Engineer: The target is the phage head closure protein from Staphylococcus: MAYHFNNKIKVIERVSDGPLPNSYKEKVIAEPWADIKTIRGNEYLGSGLTASENPVRFIIRYRDGITPKQRIKWKDLDFNIESVQNDNGKNETLTIFGKAYK

The starting nanobody, numbered sequentially along its chain: EVQLAESGGGLVEPGGSLRLSCAASGRTSSIFIMGWGRQAPGKQRELVATIDINGRTFYVDSVKGRFTISRDNAKNTVYLQMNSLKPEDTAVYYCNALHISSSFGQEVSWGQGTQVTVSS

Predicted structure:
């Protein structure tokens, strides 16, 4: 399957910034290039084209350190990571399932 | 939200061509797929063609080889080149967009439509 890694995204994590009670900041974990897919073509053609529950899929080349506690920024949209699927040597990719969370 | 404006419809003879345009405005950065549907009198609306943010296309079988969808990413505009038109292509053609709504779900929005009539 051919991927088009031409969408730059940021993977971020909210981390502690010190001992103070409200000391959190966003740490950029990675800025990979991603292929971005939504519902599949057959689902788009179905009667339920308002498939709001389907996650957006961000496909990136394999790397360590991507976990569901992190978030994705792409353009002016924010996504919670619901799961990360390791391709286990197949095409050396991760599929990150995200839901918009603004 | 996303607003969609179609243009380019009209009356054409069988075998002729038309080019439809659809401009998106509003929250256009949230659009993942744009496309076209059509509704003939007395029939249900059907999907005709789609194009995603990476340029991947889909066509319903009845228009393959005759219709071509394309997009201008800088203008948030999608086009439908319709060649070899048949009377069966007569319909109101609606632009559509799959996008992230203000409630953060995925939604498909539809435009107002443009009439295409193929008649001798």
């Amino acid at each position: 399957m051919a991927y088009h890694f031409n969408n730059k995204i940021k993977v971020i994590e909210r981390v502690s910034d010190g001992p103070l009670p409200n000391s959190y900041k966003e740490k950029v974990i990675a800025e990979p290039w991603a292929d971005i897919k939504t519902i599949r073509g057959n689902e788009y053609l179905g009667s339920g084209l308002t498939a709001s529950e389907n996650p957006v899929r961000f496909i990136i080349r394999y790397r360590d350190g991507i976990t569901p506690k992190q978030r994705i920024k792409w353009k002016d949209l924010d996504f919670n990571i619901e799961s990360v699927q390791n391709d286990n040597g197949k095409n050396e990719t991760l599929t990150i399932f995200g839901k918009a969370y603004k | 939200e996303v607003q969609l404006a179609e243009s380019g419809g009209g009356l054409v003879e069988p075998g002729g061509s038309l080019r439809l345009s659809c401009a998106a405005s509003g929250r256009t950065s949230s659009i993942f797929i744009m496309g076209w549907g059509r509704q003939a009198p007395g029939k249900q609306r059907e999907l005709v063609a789609t194009i995603d943010i990476n340029g991947r296309t889909f066509y319903v079988d009845s228009v393959k080889g005759r219709f071509t969808i394309s997009r201008d990413n800088a203008k948030n505009t999608v086009y439908l080149q319709m060649n070899s038109l048949k009377p069966e292509d007569t319909a109101v053609y609606y632009c559509n967009a799959l996008h992230i709504s203000s409630s953060f779900g995925q939604e498909v929005s539809w435009g107002q439509g443009t009439q295409v009539t193929v008649s001798s």

Analyst: Every structure and binding effect here is a model prediction, not an experimental finding.

Engineer: Evaluate I33R/F104Y/G105L: better binder, worse binder, or equivalent?

Analyst: A much worse binder, as predicted. In the starting design, CDR1's I33 rests against target Y44, while in CDR3, F104 lies on target A100 and K102 and G105 grazes target S52. The variant has no reliable pose. Added charge or bulk could be responsible, but no substitution can be singled out.

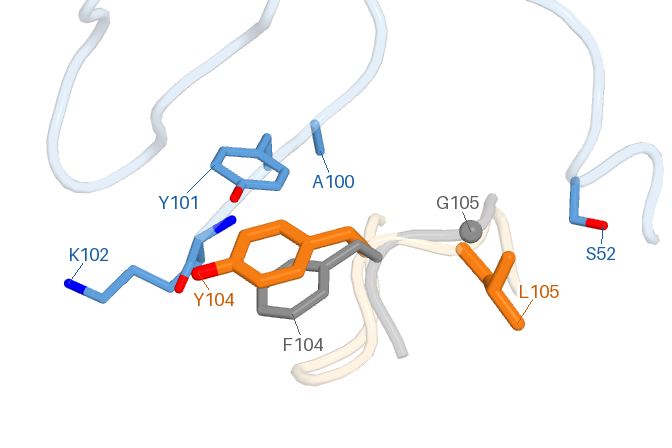
F104Y and G105L overlaid on the earlier pose near target S52, A100, Y101 and K102, with old side chains gray, new ones orange and target residues blue. Throughout, dashed lines are the polar contacts of just the one model drawn; the text counts only contacts that most of the models share.

Engineer: Is the F58I variant worse at binding than the starting design?

Analyst: No, it is predicted to be equivalent. Neither side chain at this CDR2 position holds a lasting target contact, although framework L47 loses touch with target Y44. The starting sequence remains the working design.

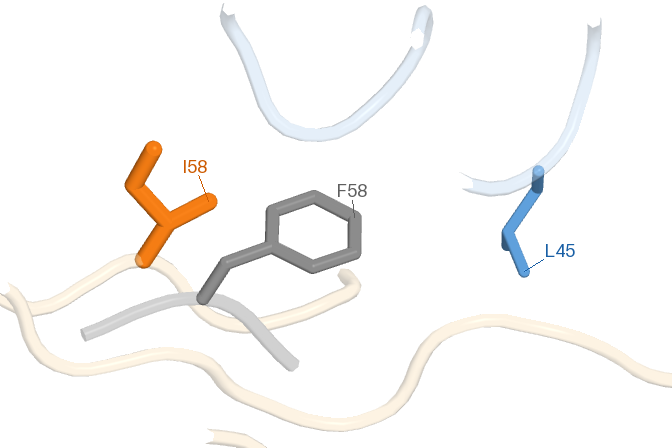
F58I with target L45.

Engineer: What would you expect from S30R/F32Y/N96D?

Analyst: Expect far weaker binding. Binder F32 sits among target I36, T38, V56, W74 and L77, binder S30 touches that same L77, and CDR3's N96 hydrogen-bonds to target Y44. The variant cannot be placed with confidence. A hydroxyl and new charges may suit these largely nonpolar surroundings poorly.

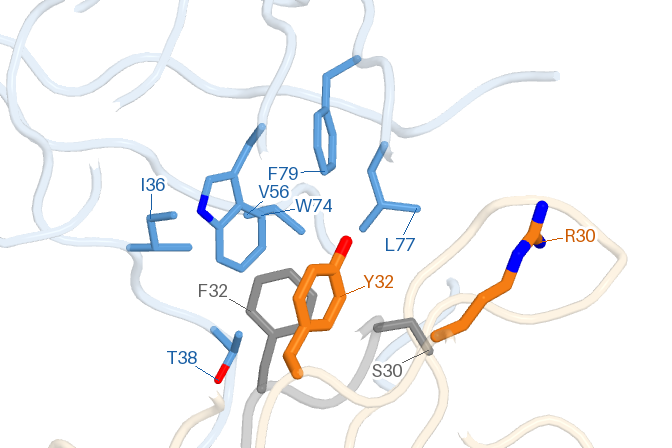
F32Y and S30R with target I36, T38, V56, W74, L77 and F79.

Engineer: Does F104V undermine what the working design does well?

Analyst: Yes, predicted binding is weaker, and the pose becomes uncertain. The binder's phenylalanine covers A100 and K102 on a target strand. Valine is also hydrophobic but shorter, so reach or a flat ring probably matters here.

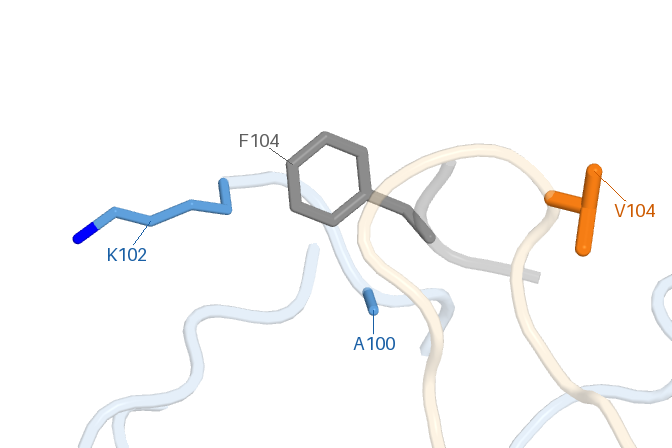
F104V overlaid on the earlier pose beside target A100 and K102.

Engineer: Suppose Q106L were present. Would this become a poorer binder?

Analyst: No, a better one in the model. In CDR3, Q106 pairs backbones with target S52 and hydrogen-bonds to the backbone of target N54. Leucine trades those bonds for packing against target T38 and N54. Binder R56 also gains a hydrogen bond to the backbone of target I36, and binder I100 reaches target F79. Nonpolar packing seems to repay the lost bonds, and Q106L joins the working design.

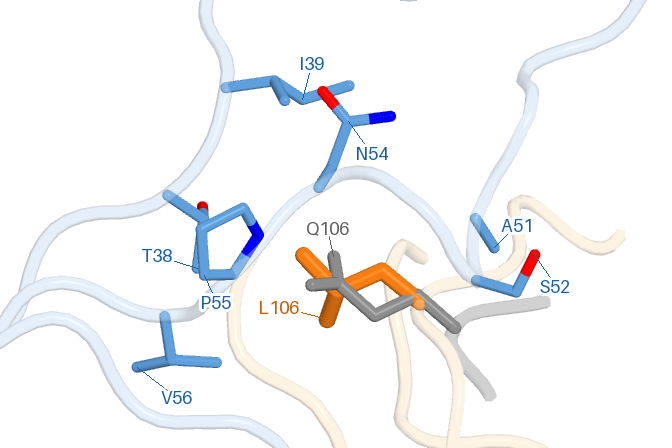
Q106L with target T38, S52, N54 and their neighbors.

Engineer: How does L106D compare at that position?

Analyst: It is predicted to bind far worse, with no dependable pose. Aspartate puts a short, charged side chain where leucine meets target T38 and N54. Since neutral glutamine is tolerated, the likely problem is shielding a charge from water without a partner.

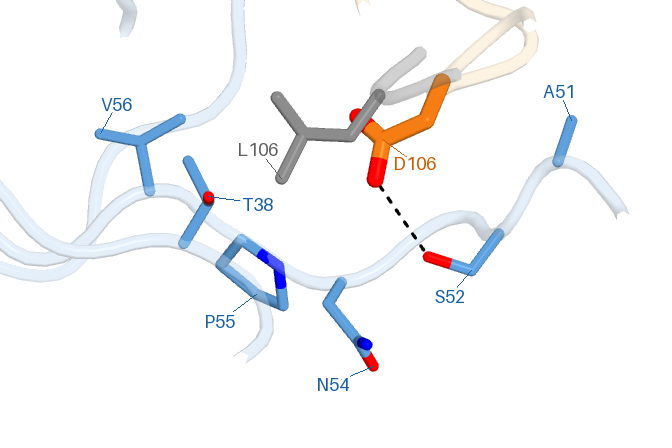
L106D with target T38, S52, N54 and V56.

Engineer: Is the I33V/L98S/F104Y variant worse than the working design?

Analyst: Yes, much worse by prediction, and its placement is unresolved. Binder I33 touches target Y44, CDR3's L98 contacts target T38, I39 and Y44, and binder F104 spans target A100 to K102. Shrinking two hydrophobic side chains may leave gaps, though the tyrosine could also contribute.

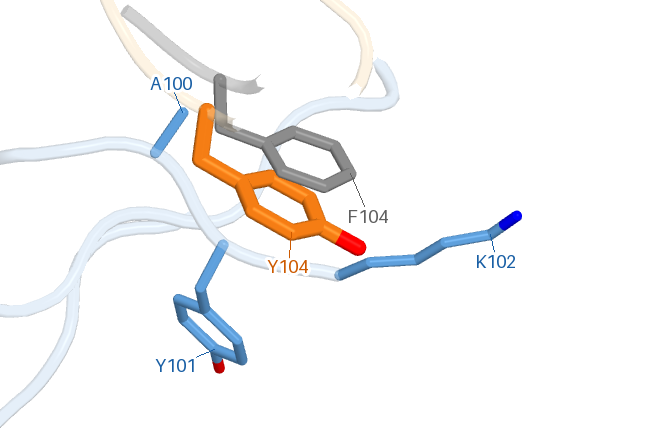
F104Y with target A100, Y101 and K102.

Engineer: What would you expect if T50D/F58I/G105K were applied?

Analyst: Stronger binding, probably. In CDR2, T50 lies against target Y44, whereas D50 forms a salt bridge with target R40 and a hydrogen bond to the backbone of target G41. Binder I58 and I33 now pack against that arginine too, while binder K105 finds no steady partner. Some contacts go, including binder I53 on target W74. Charge pairing is a plausible explanation, especially as F58I alone makes little difference, but D50 is never tried by itself. All three substitutions enter the working design.

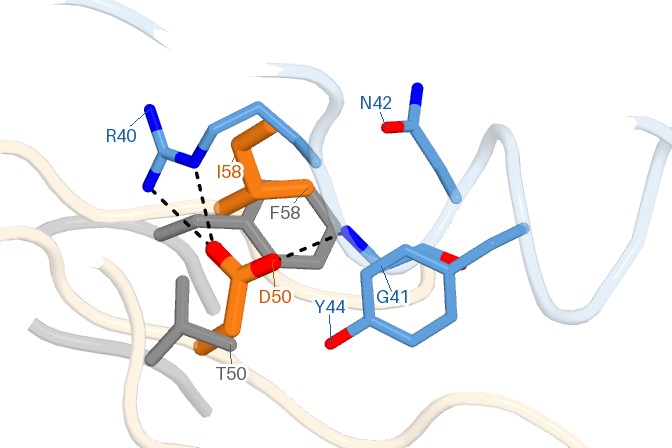
T50D and F58I with target R40, G41, N42 and Y44.

Engineer: Does I58P/N96H/L106Y build on the working design or undermine it?

Analyst: It undermines it, with weaker computed binding. Binder H96 keeps the hydrogen bond to target Y44. Binder L106, by now resting on target A51 and pairing backbones with S52, becomes a tyrosine that spreads over target T38, I39, S52, N54 and V56. However, binder positions 58 and 33 both lose target R40. That may outweigh the gains, so more contact need not mean a better design.

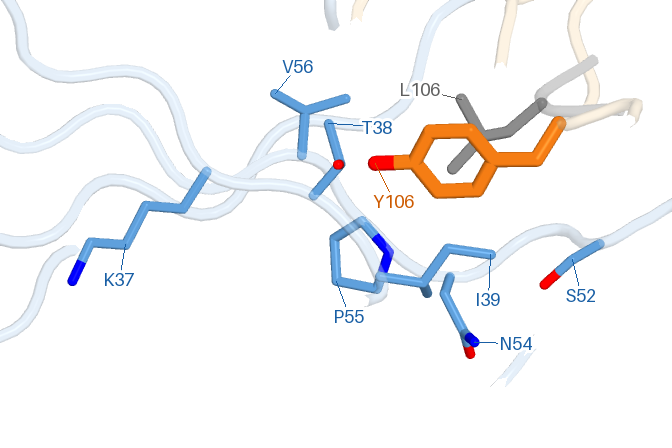
L106Y with target T38, I39, S52, N54 and V56.

Engineer: Suppose I100K were present. Would the binder be poorer?

Analyst: Yes, far poorer in the prediction, and no clear pose emerges. CDR3's I100 nestles against target L77 and A100. Neither can balance a lysine's charge, which suggests this spot needs a nonpolar side chain.

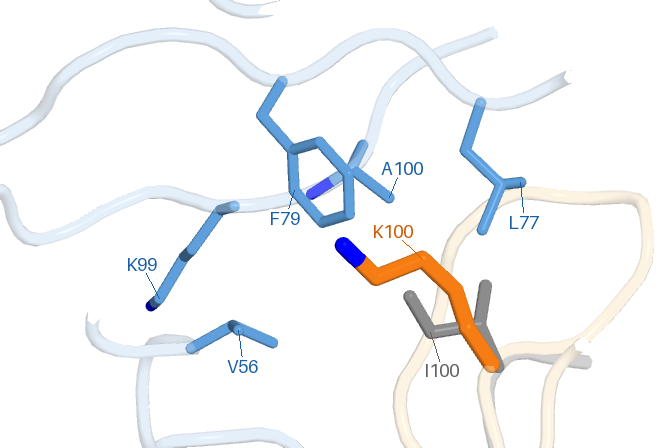
I100K overlaid on the earlier pose near target L77, F79 and A100.

Engineer: Evaluate L98K: better, worse, or equivalent?

Analyst: Much worse, the model says. Binder L98 packs against target T38 and Y44. Lysine replaces that with a hydrogen bond to the backbone of target I39, and binder D50 loses its bond to target G41. The new bond seems poor compensation for the lost hydrophobic packing.

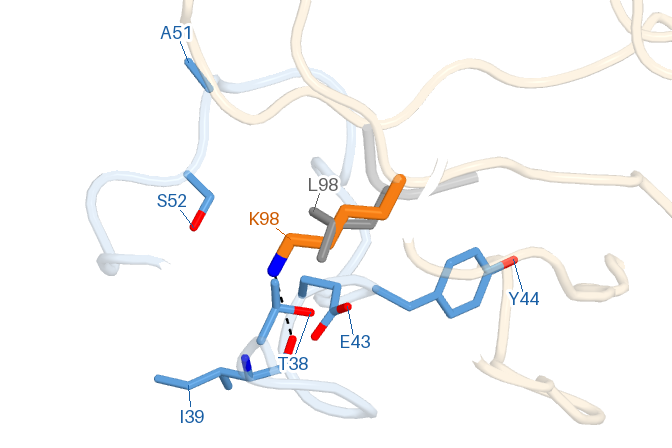
L98K with target T38, I39 and Y44.

Engineer: Is the F32P variant worse at binding?

Analyst: Yes, it is predicted to be far worse, with no trustworthy pose. The binder's ring fits among target I36, T38, V56 and W74. Proline cannot fill the same space and restricts the CDR1 backbone, and either effect could explain the loss.

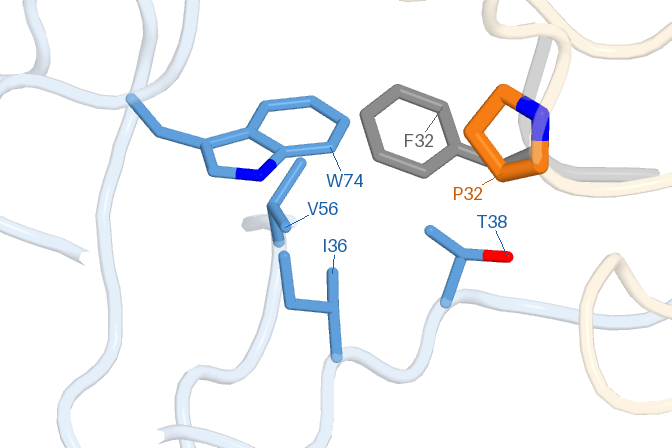
F32P overlaid on the earlier pose among target I36, T38, V56 and W74.

Engineer: What would you expect from I58V?

Analyst: Expect roughly unchanged binding. Binder I58 leans on target R40, and valine, one carbon smaller, only brushes it. Close packing from this position appears dispensable. The working design keeps isoleucine.

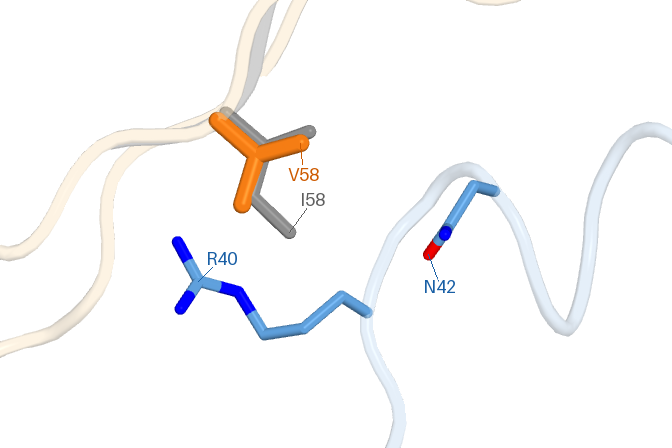
I58V with target R40 and N42.

Engineer: Does N96H/I100R/L106V keep pace with the working design?

Analyst: No, predicted binding falls sharply and the pose is in doubt. These substitutions alter the binder's contacts with target Y44, with L77 and A100, and with A51 and S52, respectively. Arginine at 100 is a suspect, given the lysine result, but this step cannot separate the three.

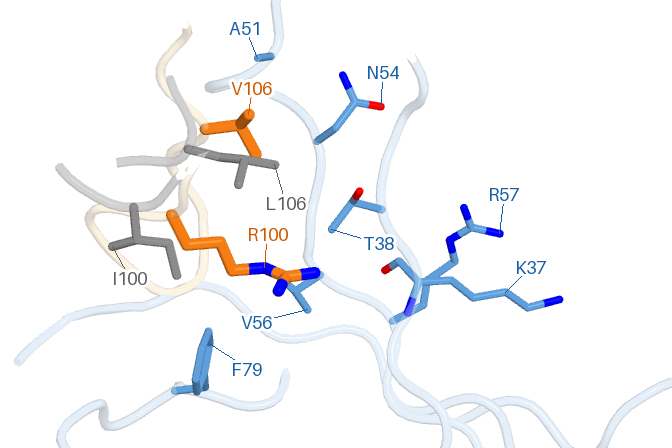
L106V and I100R overlaid on the earlier pose near target T38, A51, V56 and F79.

Engineer: Would V108W make this a poorer binder?

Analyst: Yes, a poorer one as modelled. CDR3's V108 touches target Y44. Tryptophan keeps that contact and extends to target R40 and G41, but binder L98 no longer packs on Y44. The large ring may crowd out a more useful neighbor.

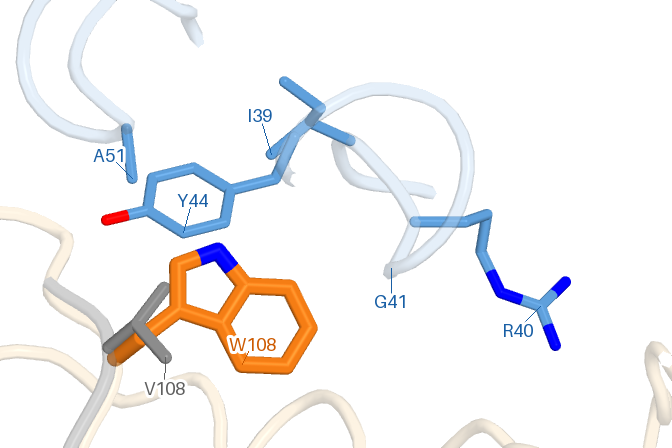
V108W with target R40, G41 and Y44.

Engineer: Evaluate F32Y/N54Y/L106V: better, worse, or equivalent?

Analyst: Predicted to be much worse, without a settled pose. The binder's N54, in CDR2, ordinarily touches target H4, and its L106 touches target A51. F32Y again brings a hydroxyl to the pocket around target I36 and W74. That may be costly, but it only ever appears alongside other substitutions.

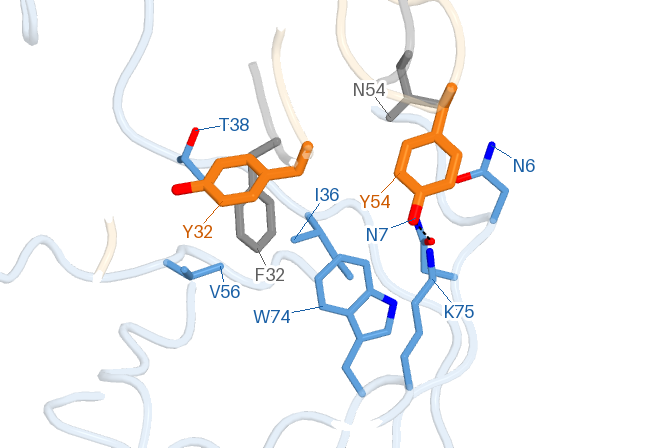
F32Y and N54Y with target N7, I36, T38, V56 and W74.

Engineer: Is the S29N variant worse than the working design?

Analyst: No, the prediction is equivalent. CDR1's S29 makes a backbone hydrogen bond to target K75, while asparagine only skims target W74 through L77. Binder R56 regains a bond to the backbone of target I36. Position 29 seems tolerant of this polar swap, and serine stays.

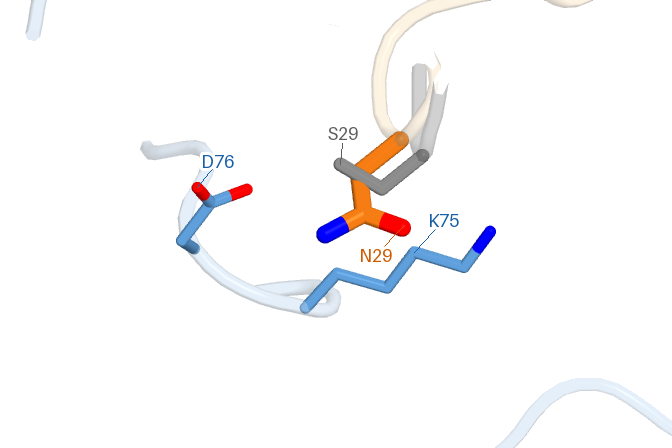
S29N with target K75 and D76.

Engineer: What would you expect if D50P/T57L/F104R were applied?

Analyst: Far weaker binding, likely. Proline removes binder D50's salt bridge to target R40 and its bond to G41. Binder L57 loses threonine's faint touch on R40, and binder I33 and R56 lose that arginine as well. Binder R104 still lies along target A100 to K102, but misses L77 and brings positive charge near a lysine. Releasing R40 is a plausible cause, though not an isolated one.

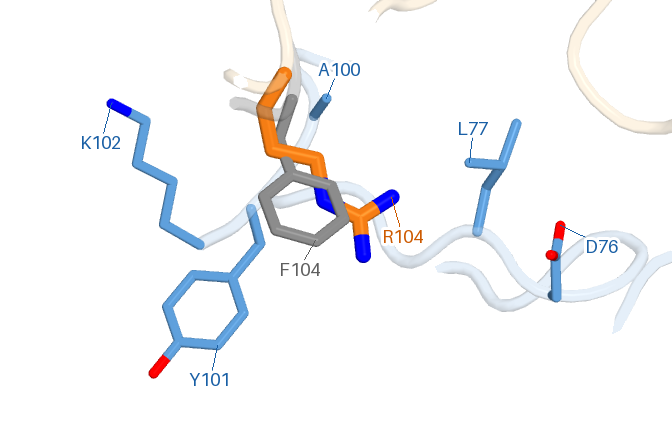
F104R with target L77, A100, Y101 and K102.

Engineer: Does S30Y/F32G/L106V undermine the working design?

Analyst: Yes, severely in the prediction, leaving no credible pose. Binder S30 only grazes target L77, and valine shortens the side chain facing target A51. Glycine removes binder F32's ring from its pocket altogether. That fits the proline result, although the other substitutions may share responsibility.

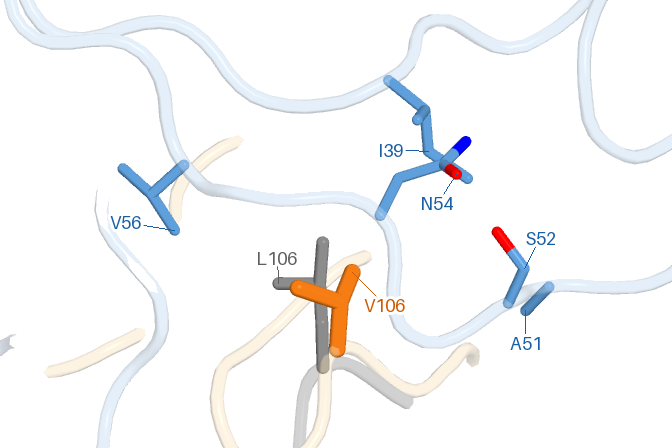
L106V with target I39, A51, S52, N54 and V56.

Engineer: Which design comes out best overall?

Analyst: The one carrying T50D/F58I/G105K/Q106L. It has a confidently modelled interface and is predicted to bind far better than the start: EVQLAESGGGLVEPGGSLRLSCAASGRTSSIFIMGWGRQAPGKQRELVADIDINGRTIYVDSVKGRFTISRDNAKNTVYLQMNSLKPEDTAVYYCNALHISSSFKLEVSWGQGTQVTVSS

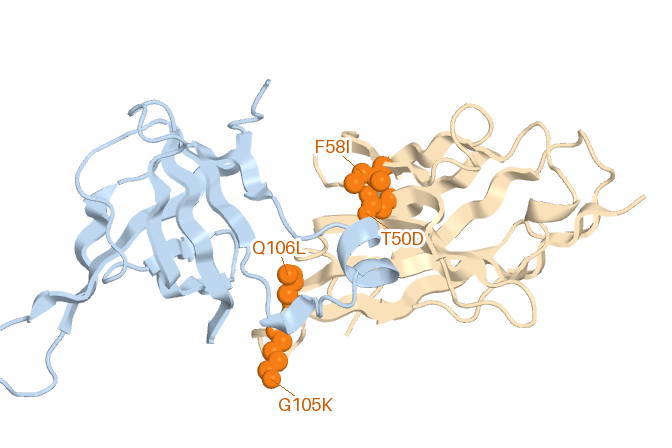
The whole final complex, with the target pale blue, the binder pale orange and side chains that differ from the start as orange spheres.

Engineer: What does this target want from a binder?

Analyst: The predictions favor a hydrophobic center with charge pairing beside it. Binder F32 fills the pocket of target I36, T38, V56 and W74, while binder I100 and F104 cover target L77 and A100. Binder L98 and a compact V108 meet target Y44, to which binder N96 hydrogen-bonds. At binder position 106, leucine is preferred to glutamine or aspartate.

The favored design also pairs binder D50 with target R40 and binder R56 with target D35, though neither pairing is tested alone. Binder positions 29 and 58 accept conservative substitutions.

The predictions argue against charge at binder positions 98, 100 and 106, against replacing the ring at 32 or 104 with something small, and against a bulky ring at 108.